The target was a DUF5678 domain-containing protein from Cyanophyceae.

Target sequence: MSMSEISVEELAGILEKDNQWLADHYDDLIQKYPGKTVAIENGEVVAVGNDYGDVYRPFLKEKRLVMPLVVEVPHPDDRHDGVLLSFR

Starting nanobody, numbered sequentially along the chain: QVQLVESGGGLVQPGGSLRLSCAASGIILSDYAVGWYRQAPGKQRELVARSSVLGTTKYADSVKGRFTISRDNDKSTVYLQMNSLKPEDTAVYYCNIKSVPINGGDADESWGQGTQVTVSS

Backbone model:
């Protein structure tokens, strides 16, 4: 019994849910956090910063099985193809 | 100083309804995730309902379909509409707000003092 591990199926489910949430809230993120980098976990914005490093670094210090989804939010005038670029 | 004042608790018969309010002062509520938690005697505090900064809601399985969290950012007030109340809903209900950490800083989190809800036949 693997009580301290996450299965591939569980991880895939988390990633799919987070990506769907991101797609559903794309315009809201641009409106509220233009030009910022945000971390998203379980349907919530859990951190905001000026760049990937400011947002990502605190999570590296935590013992985690799954990192939050970190997204660079464009400014409305600089949006390309209507697609957010994300990094993990 | 951030202050959270809950109201609307009380004694109600099974099947009844209550609406809890949480007035938040000293903050811009739209910058906060908001929530309601409850704690029954001898049990751990548990999440009842939560609304993220972008309005995504979550509910404990035991209250889905019966409870609704909402907020009015202009009035700095968080609500919990509780319908079809059961004896198992008896607990102290706490309002919670939590900011999003900015640039690696700490989240600001605040709790109300709680309001008693008792569901008894």
């Amino acid at each position: 019994m693997s009580m301290s591990e996450i299965s591939v199926e569980e991880l895939a489910g988390i990633l799919e849910k987070d990506n769907q949430w991101l797609a559903d809230h794309y315009d809201d993120l641009i409106q509220k956090y233009p030009g910022k980098t945000v971390a998203i976990e379980n349907g919530e914005v859990v951190a905001v910063g000026n760049d990937y490093g400011d947002v990502y670094r605190p999570f590296l210090k935590e013992k985690r099985l799954v990192m939050p989804l970190v997204v660079e939010v464009p400014h409305p005038d600089d949006r390309h193809d209507g697609v957010l670029l994300s990094f993990r | 100083q951030v202050q959270l004042v809950e109201s609307g608790g009380g004694l109600v018969q099974p099947g009844g309804s209550l609406r809890l309010s949480c007035a938040a002062s000293g903050i811009i509520l739209s910058d906060y995730a908001v929530g309601w938690y409850r704690q029954a005697p001898g049990k751990q505090r548990e999440l009842v309902a939560r609304s993220s900064v972008l309005g995504t809601t979550k509910y404990a399985d035991s209250v889905k379909g019966r409870f609704t969290i909402s907020r009015d950012n202009d009035k700095s007030t968080v609500y919990l509409q509780m319908n079809s109340l059961k004896p198992e809903d008896t607990a102290v209900y706490y309002c919670n707000i939590k900011s999003v950490p900015i640039n690696g800083g700490d989240a600001d989190e605040s709790w109300g003092q709680g309001t008693q809800v008792t569901v008894s036949s």

Nothing here was measured, and all structures and effects on binding are computational predictions.

Round 1 placed G104Y+D108E in the binder, giving what was likely a poorer binder than the running best, at this point the starting design. Both positions lay in CDR3, where G104 had grazed target D54 and P58 and D108 had made no lasting contact. The variant had no reliable pose, so its contacts could not be read. A tyrosine ring may have been too bulky for a site that held only glycine, but the two substitutions could not be judged separately.

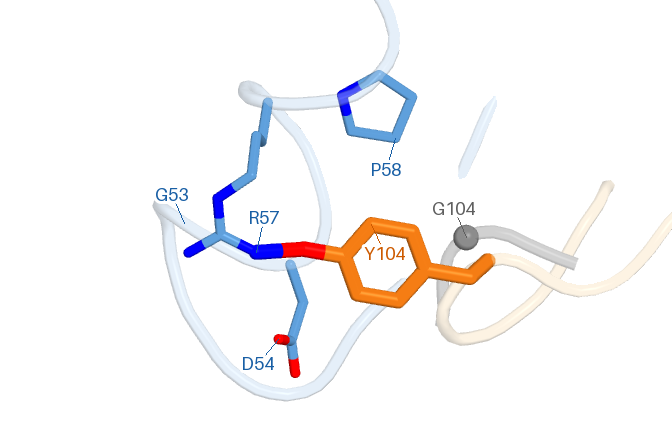
G104Y near target G53, D54, R57 and P58, with the old side chain in gray, the new one in orange and target residues in blue. Each close-up shows one of several predicted models, with close polar atoms joined by dashes; the discussion ignores those that don't recur across predictions.

In round 2, the R50N+N103S variant was predicted to engage the target less strongly than the running best did. Binder R50, in CDR2, had lain against target E44 and formed a salt bridge with it. Binder N103, in CDR3, had hydrogen-bonded to the backbone of target V48 and N50. The variant could not be placed with confidence. Asparagine lacks the charge and reach of arginine, so losing the salt bridge was a plausible cause, though the shorter side chain at 103 may also have mattered.

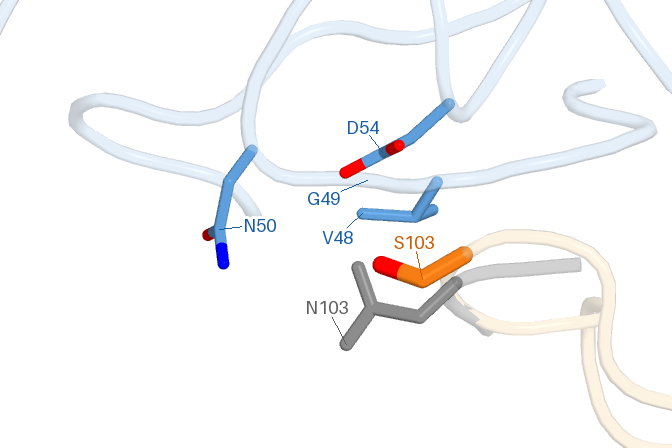
N103S beside target V48, G49, N50 and D54.

With D31L+T56D in round 3, predicted binding suffered. Binder D31, in CDR1, had formed a salt bridge with target K32, whereas the uncharged leucine found no stable partner. In CDR2, D56 kept the hydrogen bonds that T56 had made to target W21 and H25, and also rested against H25. The visible loss was therefore at position 31, although adding a negative charge at 56, against an acid-rich target, may have carried its own cost.

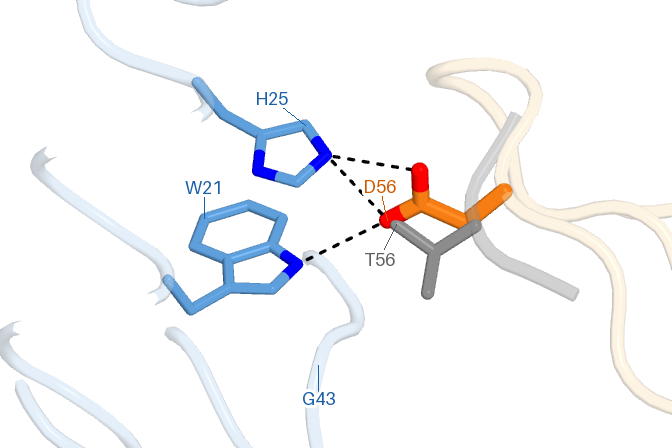
T56D with target W21, H25 and G43.

Round 4 brought V34M+S52G, which was likely on par with the running best. Neither valine nor methionine at CDR1 position 34 held a contact with the target. In CDR2, S52 had leaned on target E44, which glycine only brushed, while neighboring binder V53 gained contact with target K32. The serine side chain thus appeared dispensable. With no predicted gain, the starting design was kept.

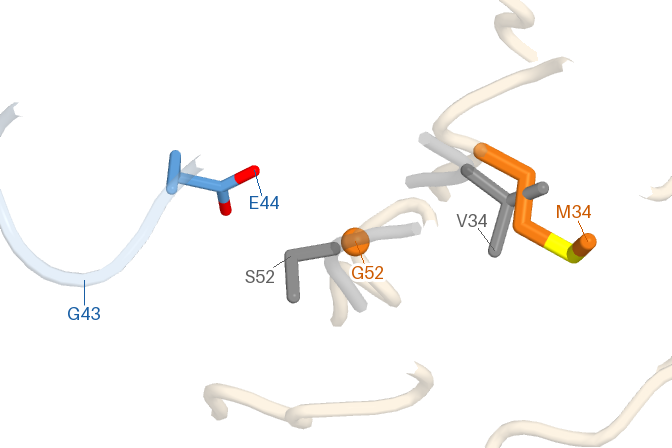
S52G and V34M, shown with target G43 and E44.

The V53L+I102A variant of round 5 was modelled as engaging the target less strongly than the running best. Binder V53 had sat against V45, a hydrophobic residue on a target strand. The longer leucine only skimmed target K32 and Y33, and binder L54 lost its own contact with V45. At CDR3 position 102, isoleucine and alanine alike made only glancing contact with target V48. The contacts pointed toward position 53, where the compact, branched valine may have fitted better and helped seat its neighbor.

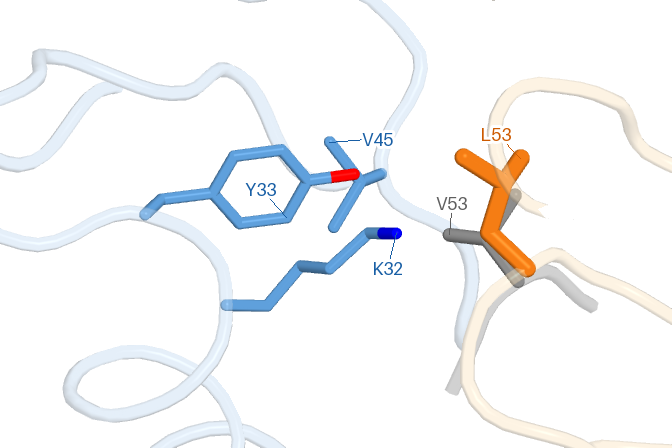
V53L among target K32, Y33 and V45.

For S30Y+V53P in round 6, computed binding declined. Binder S30, in CDR1, had made a backbone hydrogen bond to target K32, and V53 had covered target V45. No dependable pose emerged for the variant. Proline restricts the backbone and removes its amide hydrogen, which could have distorted CDR2, while tyrosine added considerable bulk at 30. Either might have been responsible.

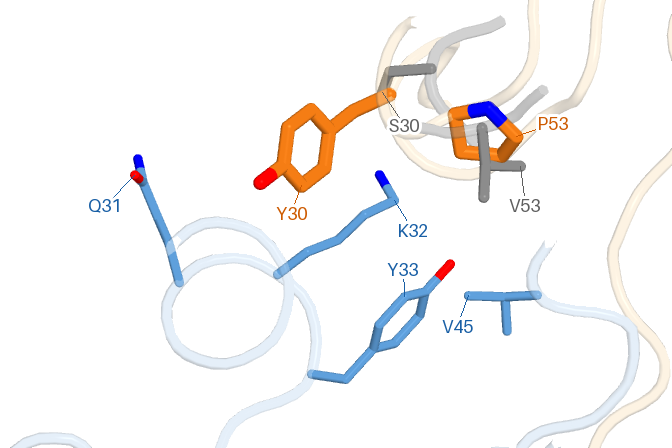
V53P and S30Y near target Q31, K32, Y33 and V45.

Round 7 introduced S52A+T56R, likely a match for the running best. Alanine at 52 lay against target E44 as serine had. R56 gave up the threonine's hydrogen bonds to target W21 and H25 and only grazed G43. Binder V53 also lost contact with target V45, and binder L54 with target H25. The contacts did not explain why these losses cost so little, but the hydrogen bonds from position 56 seemed not to be essential. Neither substitution was retained.

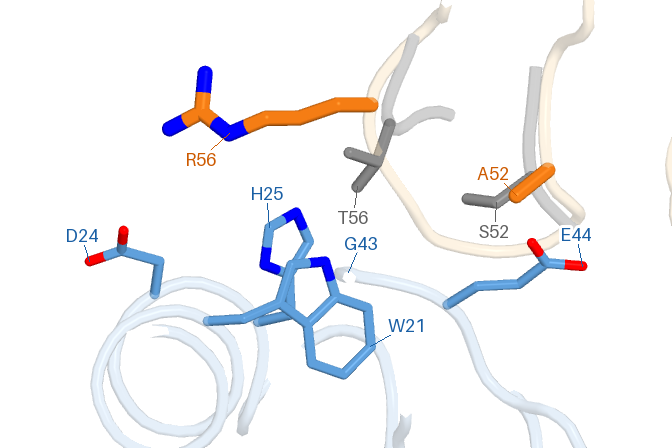
T56R and S52A with target W21, D24, H25, G43 and E44.

In round 8, the S52F+V100P variant was expected to hold the target less strongly than the running best did. F52 still lay against target E44. In CDR3, V100 had stretched along the target strand from V45 to V48, and proline no longer reached V48. Binder V53 gained contact with target K32, but both it and binder L54 came away from target V45. The large ring may have displaced CDR2, and proline is generally ill suited to lying alongside a strand.

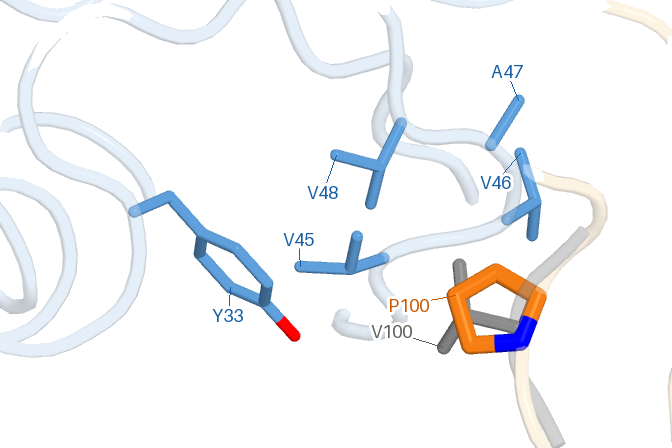
V100P against target Y33, V45, V46, A47 and V48.

With P101L+I102S in round 9, predicted binding improved. In CDR3, P101 had formed a backbone-to-backbone hydrogen bond with target V48, which I102 had scarcely reached. Now L101 rested against V48 and S102 made the backbone bond. Removing the rigid proline may have let the loop settle differently along the strand, though neither substitution was tested alone.

The changes spread beyond CDR3. Binder D31 exchanged its salt bridge with target K32 for a hydrogen bond to Y33, and binder V53 gained a backbone hydrogen bond to K32 and contact with Y33. Binder T56 lost its bond to target W21, and binder V100 its contact with target V45. Both substitutions were carried forward as the new running best.

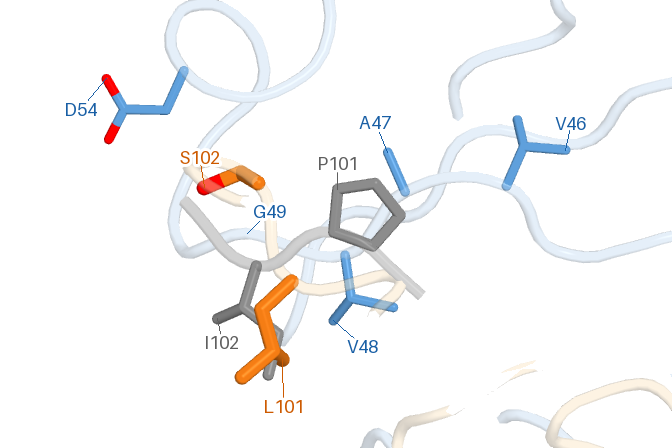
P101L and I102S along target V46, A47, V48, G49 and D54.

Round 10 added K98R+D108E, producing what was likely a better binder than the running best. Both CDR3 substitutions preserved charge, and neither position held a steady contact with the target before or after. The gain appeared elsewhere, as a backbone-to-backbone hydrogen bond between binder G104 and target D54. An indirect effect on loop shape was a reasonable guess. Both were kept, and the return of D108E from round 1 showed that a substitution from a losing pair could be part of a winning one.

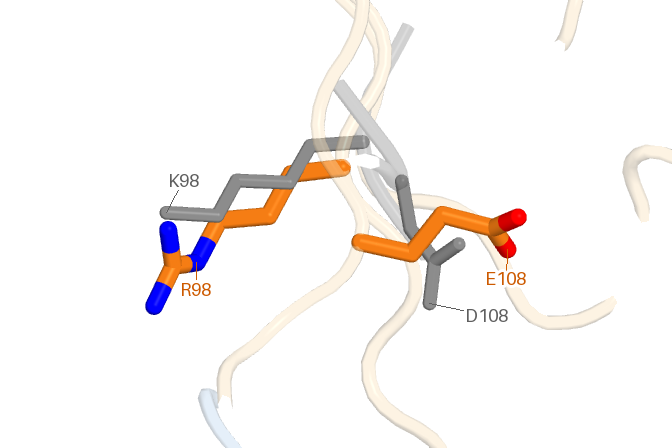
K98R and D108E, with no target residue close enough to be drawn.

The S30D+G104Y variant of round 11 was predicted to engage the target less strongly than the running best. D30 retained the backbone hydrogen bond to target K32. Y104, however, lost the glycine's backbone bond to target D54 and made only slight contact with D54 and P58. Glycine can adopt backbone angles and approach distances that larger residues cannot, which may have suited this spot against a target helix. A cost from S30D could not be excluded.

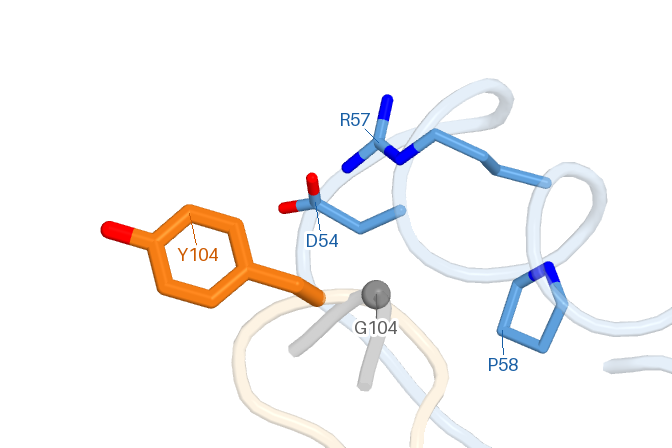
G104Y beside target D54, R57 and P58.

As for D31G+G104Y in round 12, predicted binding suffered greatly. Binder D31 had hydrogen-bonded to target Y33, and binder G104 to the backbone of target D54. The variant had no trustworthy pose. Glycine at 31 removed the polar side chain, so weakening CDR1 while crowding CDR3 may have loosened separate parts of the interface at once.

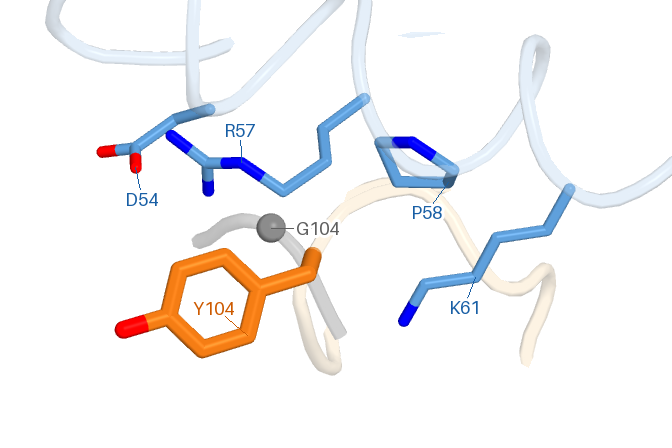
G104Y near target D54, R57, P58 and K61, with the variant laid onto the earlier design's pose.

Round 13 tried L101P+G104F, likely a far poorer binder than the running best. It replaced the leucine that had rested on target V48 and the glycine that had bonded to target D54, and no reliable pose was found. Restoring proline may have undone the loop arrangement reached in round 9. Every variant with an aromatic residue at 104 had now fared worse, which suggested that the ring was unwelcome, although each had carried a second substitution.

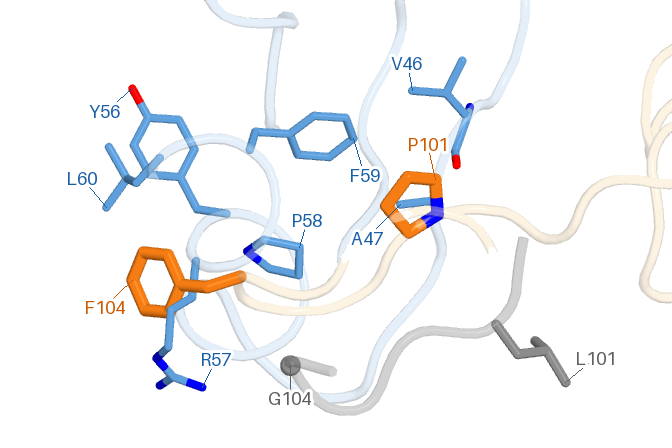
G104F and L101P on the earlier design's pose, with target V46, A47, Y56, R57, P58, F59 and L60.

In round 14, the I28T+S52G variant was computed to engage the target more strongly than the running best did. CDR1 position 28 had no lasting target contact as either isoleucine or threonine. G52 again only brushed target E44, where serine had leaned on it, and binder T56 gained contact with target H25. Removing the side chain may have let CDR2 settle closer to that helix. Because S52G had been part of a neutral pair in round 4, the gain could have depended on I28T or on the altered CDR3. Both substitutions joined the running best.

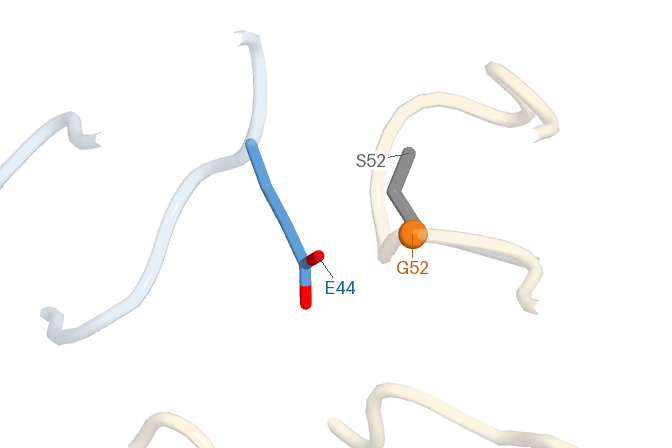
S52G next to target E44.

With S30D+G52R in round 15, modelled binding weakened. Binder D30 kept the backbone hydrogen bond to target K32 but lost a further bond that S30 had by then formed with it. R52 lay against target E44, formed a salt bridge with it and hydrogen-bonded to the backbone of target N42 and G43. Binder D31 also gained a salt bridge to target K32 and contact with Y33.

In exchange, binder R50 stopped resting against target E44, V53 lost its backbone bond to target K32, and T56 left target H25. The new arginine may have competed with R50 and shifted CDR2. Additional salt bridges did not guarantee a better prediction.

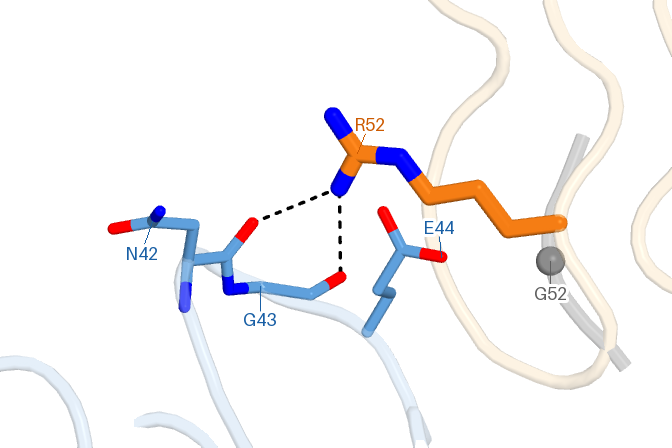
G52R with target N42, G43 and E44.

Round 16 made S30T+R98K, likely level with the running best. Binder T30 preserved the backbone hydrogen bond to target K32, though not the serine's additional bond. Binder R98, which in the running best now reached the backbone of target V46 with a hydrogen bond, became a lysine with no stable contact. These conservative substitutions were tolerated, suggesting that neither lost bond was critical, but they were not adopted.

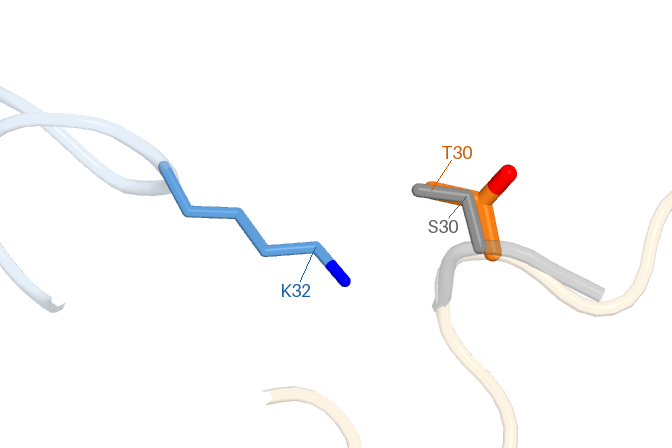
S30T beside target K32.

The R98K+V100L variant of round 17 was predicted to engage the target far less strongly than the running best. Binder R98 had bonded to the backbone of target V46, while V100 had lain along target V46, A47 and V48 and paired with the backbone of V48. The variant could not be confidently positioned. Since R98K had been tolerated in round 16, V100L was the likelier cause. Valine branches close to the backbone and favors strand geometry, whereas the longer leucine may have prevented close pairing.

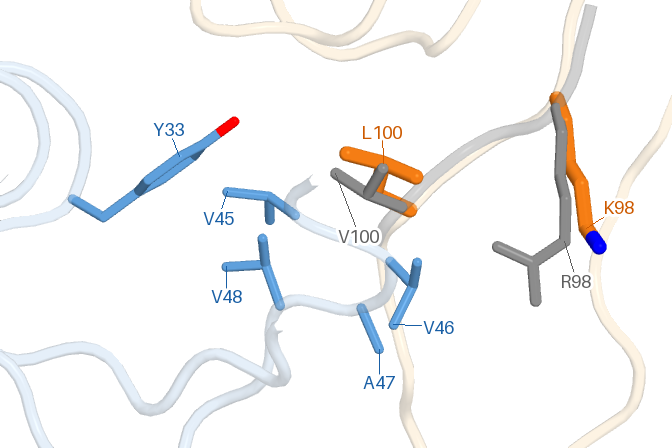
V100L and R98K with target Y33, V45, V46, A47 and V48.

For L54S+R98V in round 18, predicted binding fell sharply. Binder L54, in CDR2, had nestled among target W21, D28, L29, K32 and V45, between a helix and a strand. Binder R98 had supplied the bond to target V46. No convincing pose remained. A small, polar serine would be expected to leave that largely hydrophobic pocket unfilled, although valine at 98 was a more drastic change than lysine and may have contributed.

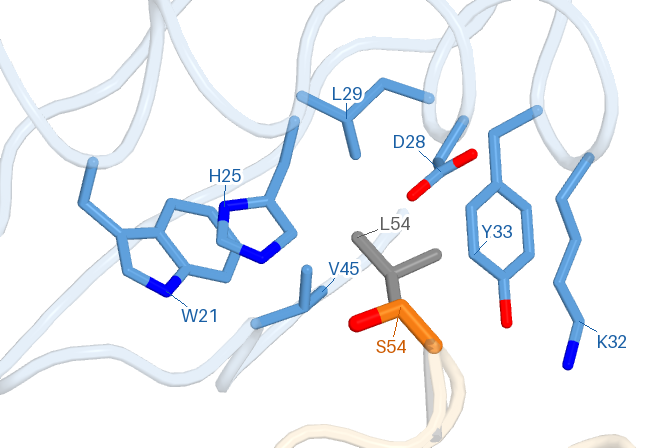
L54S laid onto the earlier design's pose, among target W21, H25, D28, L29, K32, Y33 and V45.

The best design overall came from round 14 and carried I28T+S52G+K98R+P101L+I102S+D108E. It was predicted to bind far better than the starting nanobody, with a confidently modelled interface.

Final sequence: QVQLVESGGGLVQPGGSLRLSCAASGITLSDYAVGWYRQAPGKQRELVARSGVLGTTKYADSVKGRFTISRDNDKSTVYLQMNSLKPEDTAVYYCNIRSVLSNGGDAEESWGQGTQVTVSS

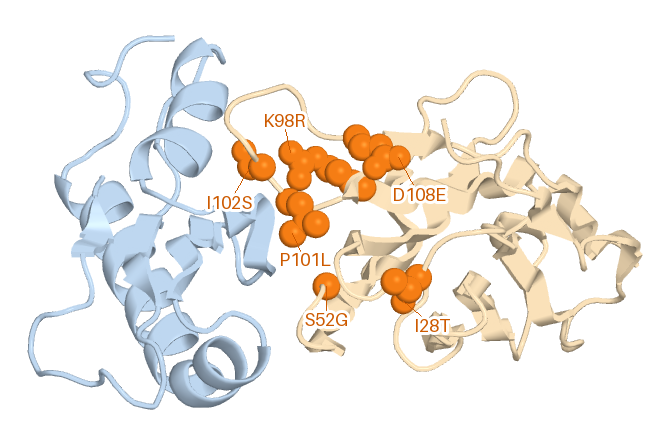
The whole final complex, with the target in pale blue, the binder in pale orange and side chains that differ from the start as orange spheres.

For this target, the predictions favored a binder that combined hydrophobic fit with backbone pairing. In CDR2, they favored leucine at 54 in the pocket around target W21, L29 and V45, a compact valine at 53 against target Y33 and V45, and arginine at 50 opposite target E44. Position 52 did best when small, while binder K58 bonded to the backbone of target N42 and position 56 appeared more forgiving. In CDR1, a small hydroxyl-bearing residue at 30 and aspartate at 31 suited target K32 and Y33.

In CDR3, the predictions favored V100, L101 and S102 along the target strand from V46 to V48, with either arginine or lysine at 98 and glycine at 104 to meet the backbone of target D54. Since all substitutions came in pairs, the cautions were inferences: avoid aromatic residues at 104, bulk at 52, leucine or proline at 53 and 100, a return to proline at 101, and a small polar residue at 54.